# Interface edits in a minibinder against a Streptomyces DUF5133 protein

Target, a DUF5133 domain-containing protein from an unclassified Streptomyces: MLMPRPATLQLLIDRYDQLRALESAGAMTSEERRQLEDSAYTLCVSTGTRNIADALRVASCHCGTSTRQMTTAA

Starting minibinder, 71 residues: SNAPNEEEETNKRIELIYERFKEGFERMKKRGKASREDKKRFLRRVEDILENFDDSESAEKILEKVKKLIQ

Predicted structure:
Amino acid sequence: MLMPRPATLQLLIDRYDQLRALESAGAMTSEERRQLEDSAYTLCVSTGTRNIADALRVASCHCGTSTRQMTTAA
Amino acid sequence: SNAPNEEEETNKRIELIYERFKEGFERMKKRGKASREDKKRFLRRVEDILENFDDSESAEKILEKVKKLIQ
């Protein structure tokens, strides 16, 4: 139960995803890279995990945000 | 019952979250960022993160631990 509110977790996930998309597009400034690192850190500390993959999994489960954003696995 | 286990689980989460903040602070210090301004900025970041938690009593416990750490 000791977690950020679901709405906060969703905002953190969305921000991380946006920054990762900038990284993939090769358009990332130095400040945006710092924001990406800060976003990953915030998710890890907020979920009590040691890596971003675990943080995203825990945060998604807690906020009740199933993958409606459609991560195309096929 | 699960009530005693919930309290134990909350305490474990308090420690996990505190350890993540502590690791971040120690990394900051090892990189030479240990000025008064650096500590204030770190504390503000911790406060901002904890402000959004559902359990304010547990968040206060973590905050107090962090305040002692950065003294």

The site comprised the target's N-terminal loop (M1 to R5), the nearby T8, a helical face from D38 to T47, and the following loop (G48 to R50). On binder helix 1, R13 and I17 lay against target L2, R20 and F21 met target V45, and E23 formed a salt bridge with target R50. On helix 2, R45 paired with target D38 and I49 rested on target T42. Binder N52, F53 and D54 ran alongside the target's N-terminal loop.

Nothing here was measured: every structure was predicted, and every outcome was inferred from those predictions. Each mutant was built on the best design so far, called the baseline, and compared with it. All edits refer to binder residues.

## Helix 1 and the target's R50 loop

The mutant R20Y/E23R ranked far lower than the starting design. Y20 made new hydrogen bonds to the backbone of target T49 and R50, but R23 replaced a salt bridge with a positive charge close to target R50. That repulsion may have outweighed anything the tyrosine added.

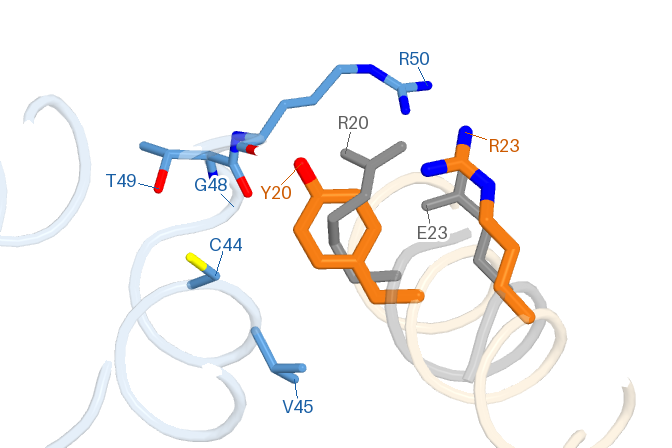
R20Y and E23R, with old side chains in gray, new ones in orange, and target C44, V45, G48, T49 and R50 in blue. Only one of the repeated predictions is pictured each time, with dashes for its possible hydrogen bonds; the discussion ignores those that don't recur across predictions.

## The binder loop around position 53

With F21M, F53Y and D54F, the modelled interaction became much weaker. In the baseline, F21 touched target V45, F53 lay against target L2, M3, P4 and S46, and D54 shared a backbone hydrogen bond with target M3. The mutant could not be placed reliably, so the fate of these contacts was unknown.

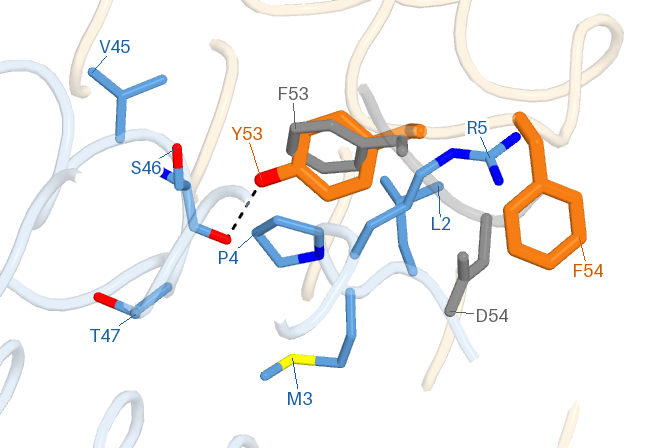
F53Y and D54F beside target L2 to R5 and V45 to T47.

N52S with F53Y ranked far below the baseline. S52 kept the contacts with target R5 and T8, and the binder backbone gained hydrogen bonds to R5. Y53 still met target L2, M3 and P4, but hydrogen-bonded to the backbone of target S46 instead of packing against that residue. The added hydroxyl may have fitted poorly there, although the contacts alone did not explain so large a drop.

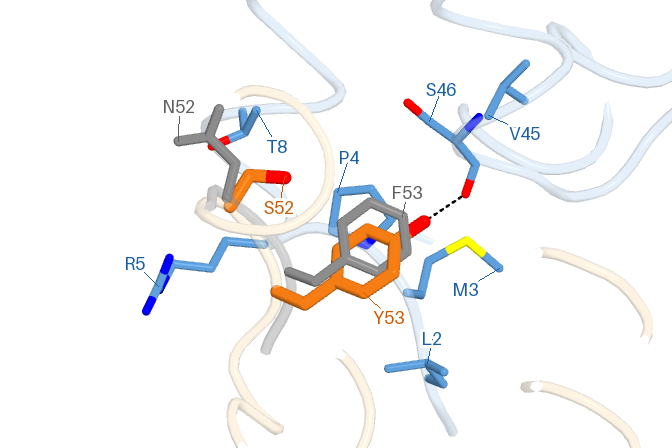
N52S and F53Y with target L2 to R5, T8, V45 and S46.

Combining I17F with F53Y greatly weakened the modelled interaction, and no dependable binding arrangement emerged. Both original residues had touched target L2, so enlarging them together may have crowded it.

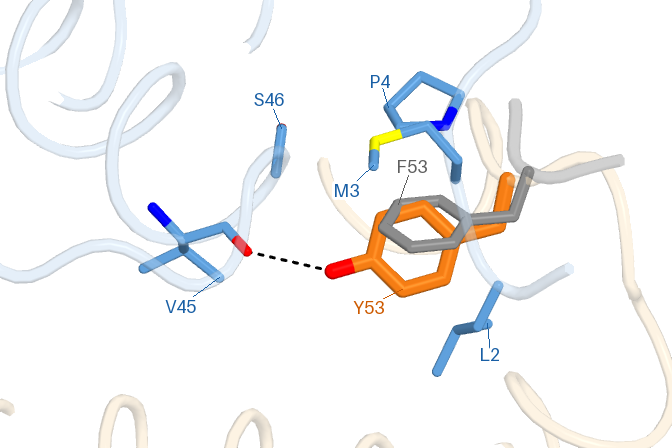
F53Y near target L2, M3, P4, V45 and S46.

The pair R20E and F53Y ranked much lower. Glutamate removed a positive charge near target R50, but also the long arginine that had covered target V45 and G48. The complex was too uncertain to interpret. F53Y had now featured in four large losses, which cast suspicion on it without isolating it.

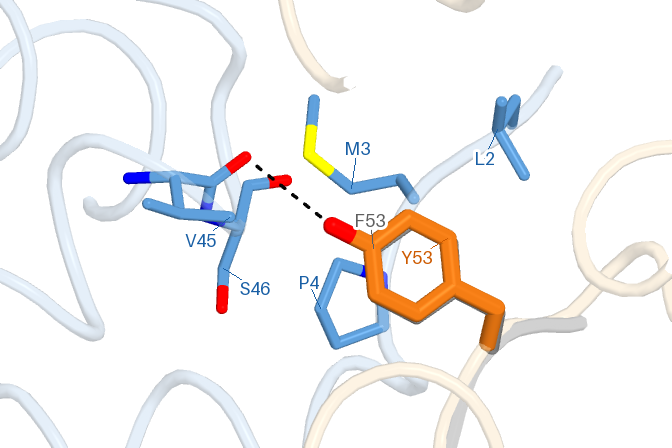
F53Y among target L2 to P4, V45 and S46.

## The surface around target L2 and G48

R13L and I17Q together made the modelled interaction far weaker, leaving no well-defined complex. Both original residues had contacted target L2, and R13 had hydrogen-bonded to the backbone of target L2 and T47. A leucine side chain cannot make those bonds, and glutamine brought a polar group to a nonpolar contact. Either edit could have been responsible.

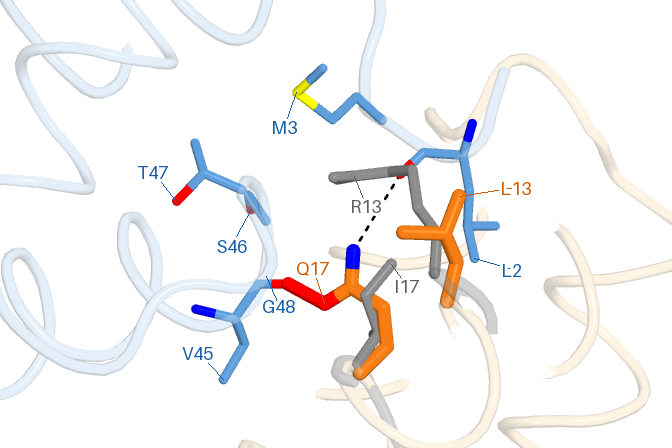
R13L and I17Q with target L2, M3 and V45 to G48.

The mutant E6D/R13M ranked higher and became the baseline. Position 6 had no stable contact with the target before or after. M13 gave up the arginine's hydrogen bonds and lay against target M1 as well as L2, while binder D54 exchanged its backbone bond with target M3 for a salt bridge with target R5. A flexible, nonpolar methionine plausibly suited its two hydrophobic neighbours, and the hydrogen bonds of R13 appeared dispensable.

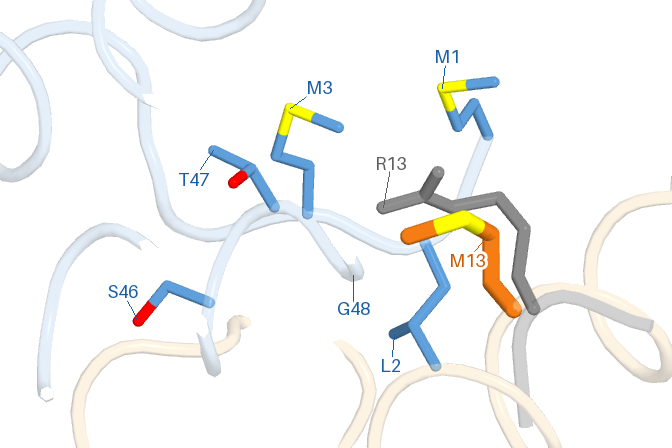
R13M beside target M1 to M3 and S46 to G48.

After I17Y and F53Q, the design ranked far lower, and its position on the target was unresolved. I17 and F53 had both given target L2 a nonpolar surface. A bulky tyrosine at one position and a polar amide at the other probably disrupted that fit.

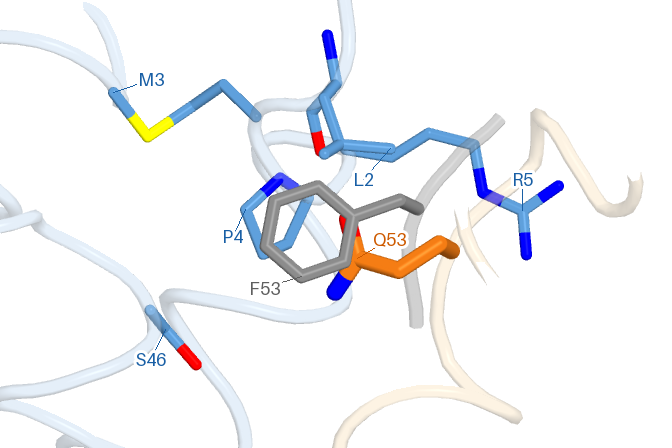
F53Q with target L2 to R5 and S46.

E9D with L16F weakened the modelled interaction sharply. D9 lost a glancing contact with target M1. Whereas L16 had only grazed target G48, F16 spread over G48, T49 and R50, but binder R20 lost its packing against target G48, and binder D54 against target R5. The ring may have gained its contacts by displacing more useful ones.

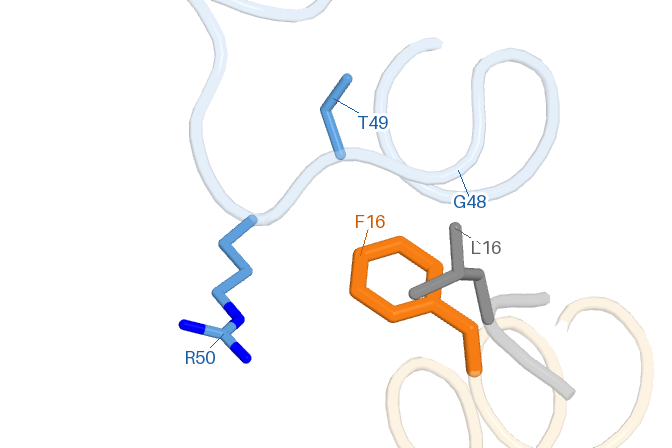
L16F against target G48, T49 and R50.

M13K and R27K produced a mutant that ranked lower. K13 still touched target L2 but no longer M1, and K27 lost a marginal contact with target Y41. Binder R45 gained a hydrogen bond to the backbone of target D38, evidently without making up the difference. The result was consistent with methionine suiting position 13 better than a positive side chain.

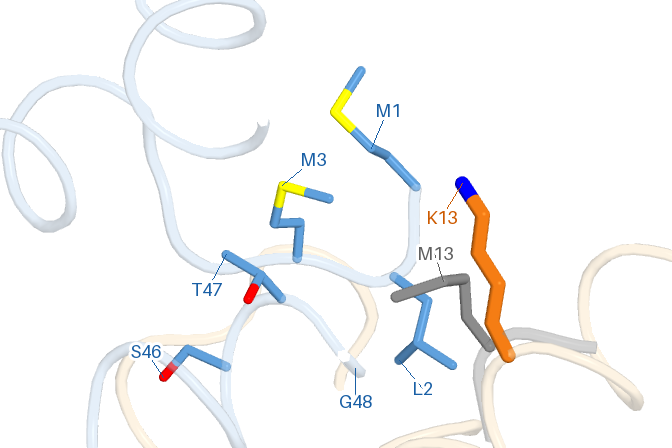
M13K near target M1 to M3 and S46 to G48.

## The backbone of the target's N-terminal loop

With D54N and D55N, the modelled interaction grew stronger, and both edits were carried forward. N54 gave up the salt bridge with target R5 but hydrogen-bonded to the backbone of target M1 and M3, and the backbone pairing with M3 returned. Position 55 loosened its contact with target L2, and binder R45 traded packing against target Y41 for a hydrogen bond to target T42. Unlike aspartate, an asparagine side chain can donate hydrogen bonds, which may have suited the exposed backbone.

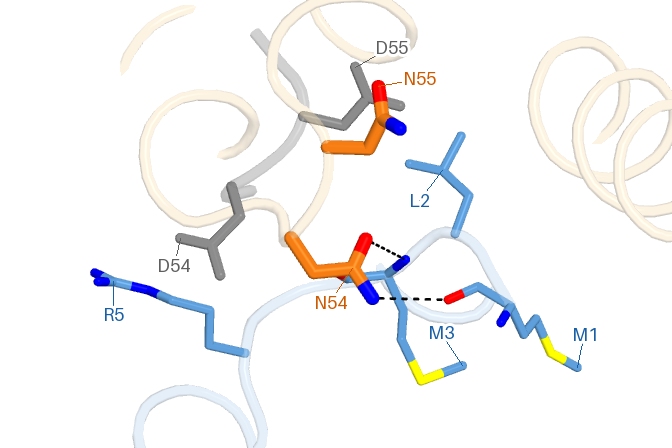
D54N and D55N alongside target M1, L2, M3 and R5.

The triple mutant L16K/E23S/F53L ranked far lower and gave no trustworthy pose. In this baseline, L16 rested on target G48, E23 had no persistent contact, and F53 still spanned target L2, M3, P4 and S46. Leucine may have underfilled the space left by the ring, or K16 may have brought a positive charge too near target R50.

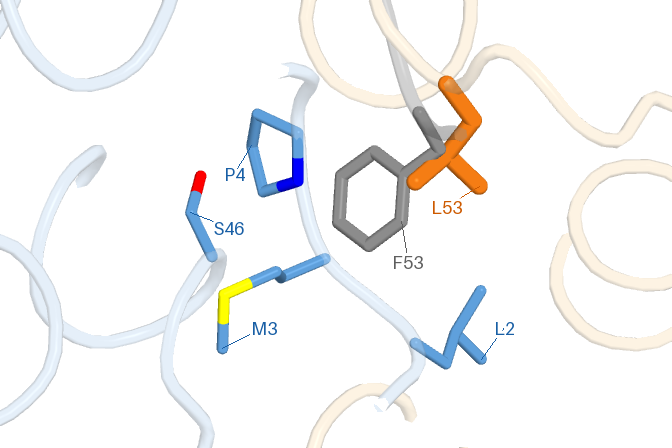
F53L, with the mutant laid onto the earlier design's pose, beside target L2, M3, P4 and S46.

## The target helix and the loops beside it

R20A with E23D made the modelled interaction weaker. A20 kept the contact with target V45 but could not reach target G48 or R50, and neither acid at position 23 engaged the target steadily. The reach of the arginine seemed to be worth more than relief from its like charge with target R50.

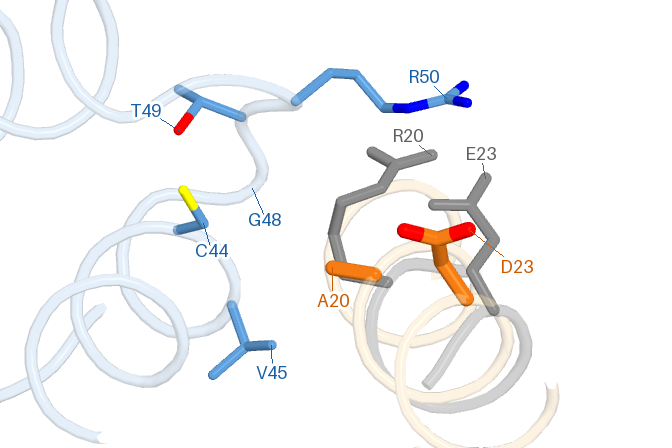
R20A and E23D with target C44, V45 and G48 to R50.

F21L, K40L and N52G together ranked higher, and all three entered the baseline. L21 stayed against target V45, and its backbone formed a hydrogen bond with target Y41. G52 lost the contact with target T8 but kept the backbone bond to target R5, while position 40 made no lasting contact in either form. Binder R45 returned to target Y41 and released T42. A smaller residue at 21 or a more flexible backbone at 52 may have eased the fit, but the edits were not tested separately.

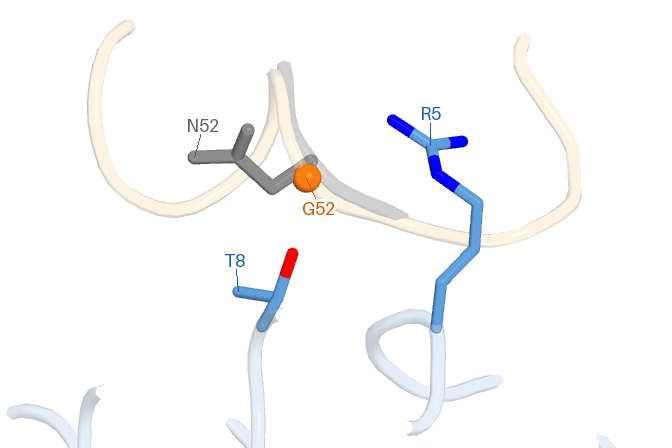
N52G beside target R5 and T8.

The mutant E19M/E23N ranked below the baseline. E19 had only brushed target R50, whereas E23 formed a salt bridge with it in this baseline. Neither replacement held a contact, so the loss of negative charge near target R50 was the likely cause.

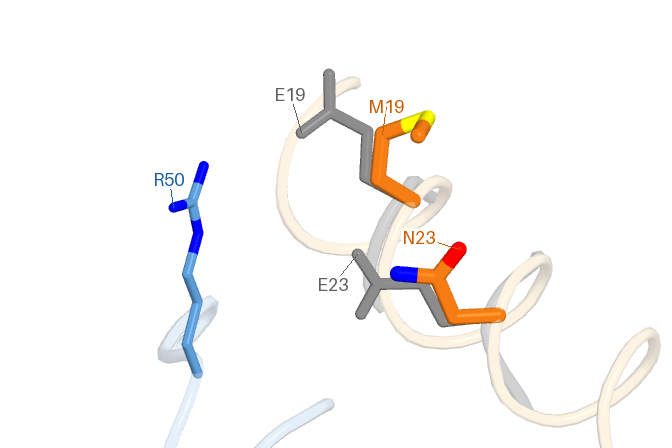
E19M and E23N near target R50.

Introducing R20K and E23K left the modelled interaction much weaker. K20 met target C44 and V45 and bonded to the backbone of target T49, but no longer lay against R50. Binder N54 gained packing on target M3, while binder L16 lost target G48. K23 abolished the salt bridge, and the parallel with R20Y/E23R suggested that positive charge at 23 was costly, although both mutants also replaced R20.

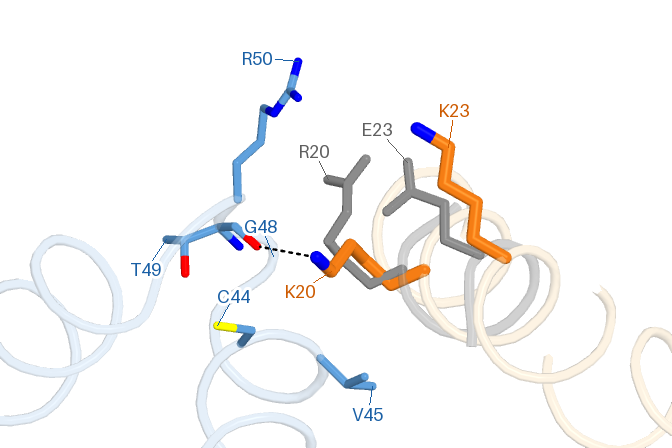
R20K and E23K with target C44, V45 and G48 to R50.

L21N with F53E ranked far lower, and the prediction did not settle on a credible complex. L21 had covered target V45, and F53 had lain between the target's N-terminal loop and S46. Burying an amide and a carboxylate in these largely nonpolar surroundings would probably have been unfavorable.

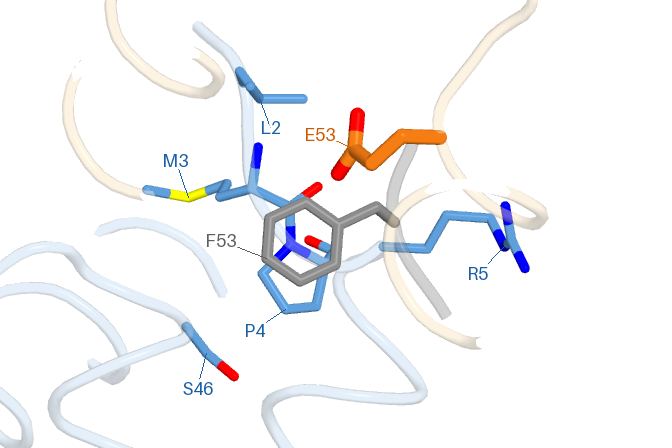
F53E, with the mutant superimposed on the earlier design's pose, beside target L2 to R5 and S46.

## The interface as a whole

The best design carried E6D, R13M, F21L, K40L, N52G, D54N and D55N. It ranked far higher than the starting design, and its interface was predicted with confidence.

Final sequence: SNAPNDEEETNKMIELIYERLKEGFERMKKRGKASREDKLRFLRRVEDILEGFNNSESAEKILEKVKKLIQ

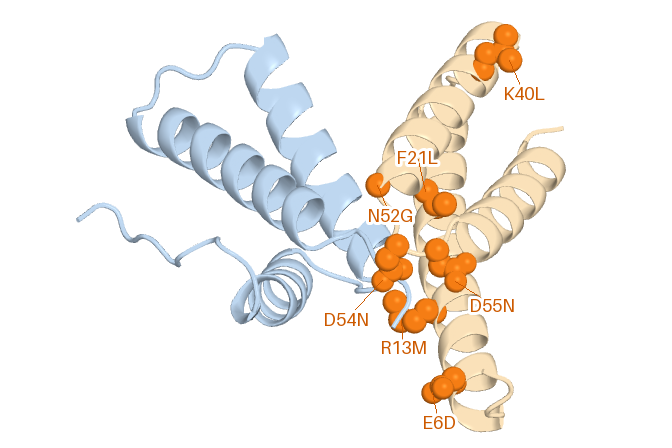
The whole final complex, with the target in pale blue, the binder in pale orange, and side chains that differ from the start as orange spheres.

Along the target's N-terminal loop, the predictions favored nonpolar packing combined with backbone hydrogen bonds. Binder M13, I17 and F53, joined by S58, surrounded target L2, while G52 and the neutral amide N54 paired with the target backbone. Phenylalanine appeared to be the side chain to keep at 53: every mutant with tyrosine, glutamine, leucine or glutamate there ranked far lower, although each carried other edits too.

Across the target helix and R50 loop, the predictions favored aliphatic binder residues at 16 and 21, the long arginine at 20, and glutamate at 23 opposite target R50. Binder R45 and I49 contacted target D38, Y41 and T42, but were never varied. Subject to the same caution about combined edits, the predictions argued against aromatic rings at 16 or 17, polar side chains at 17 or 21, and positive charge at 13, 16 or 23.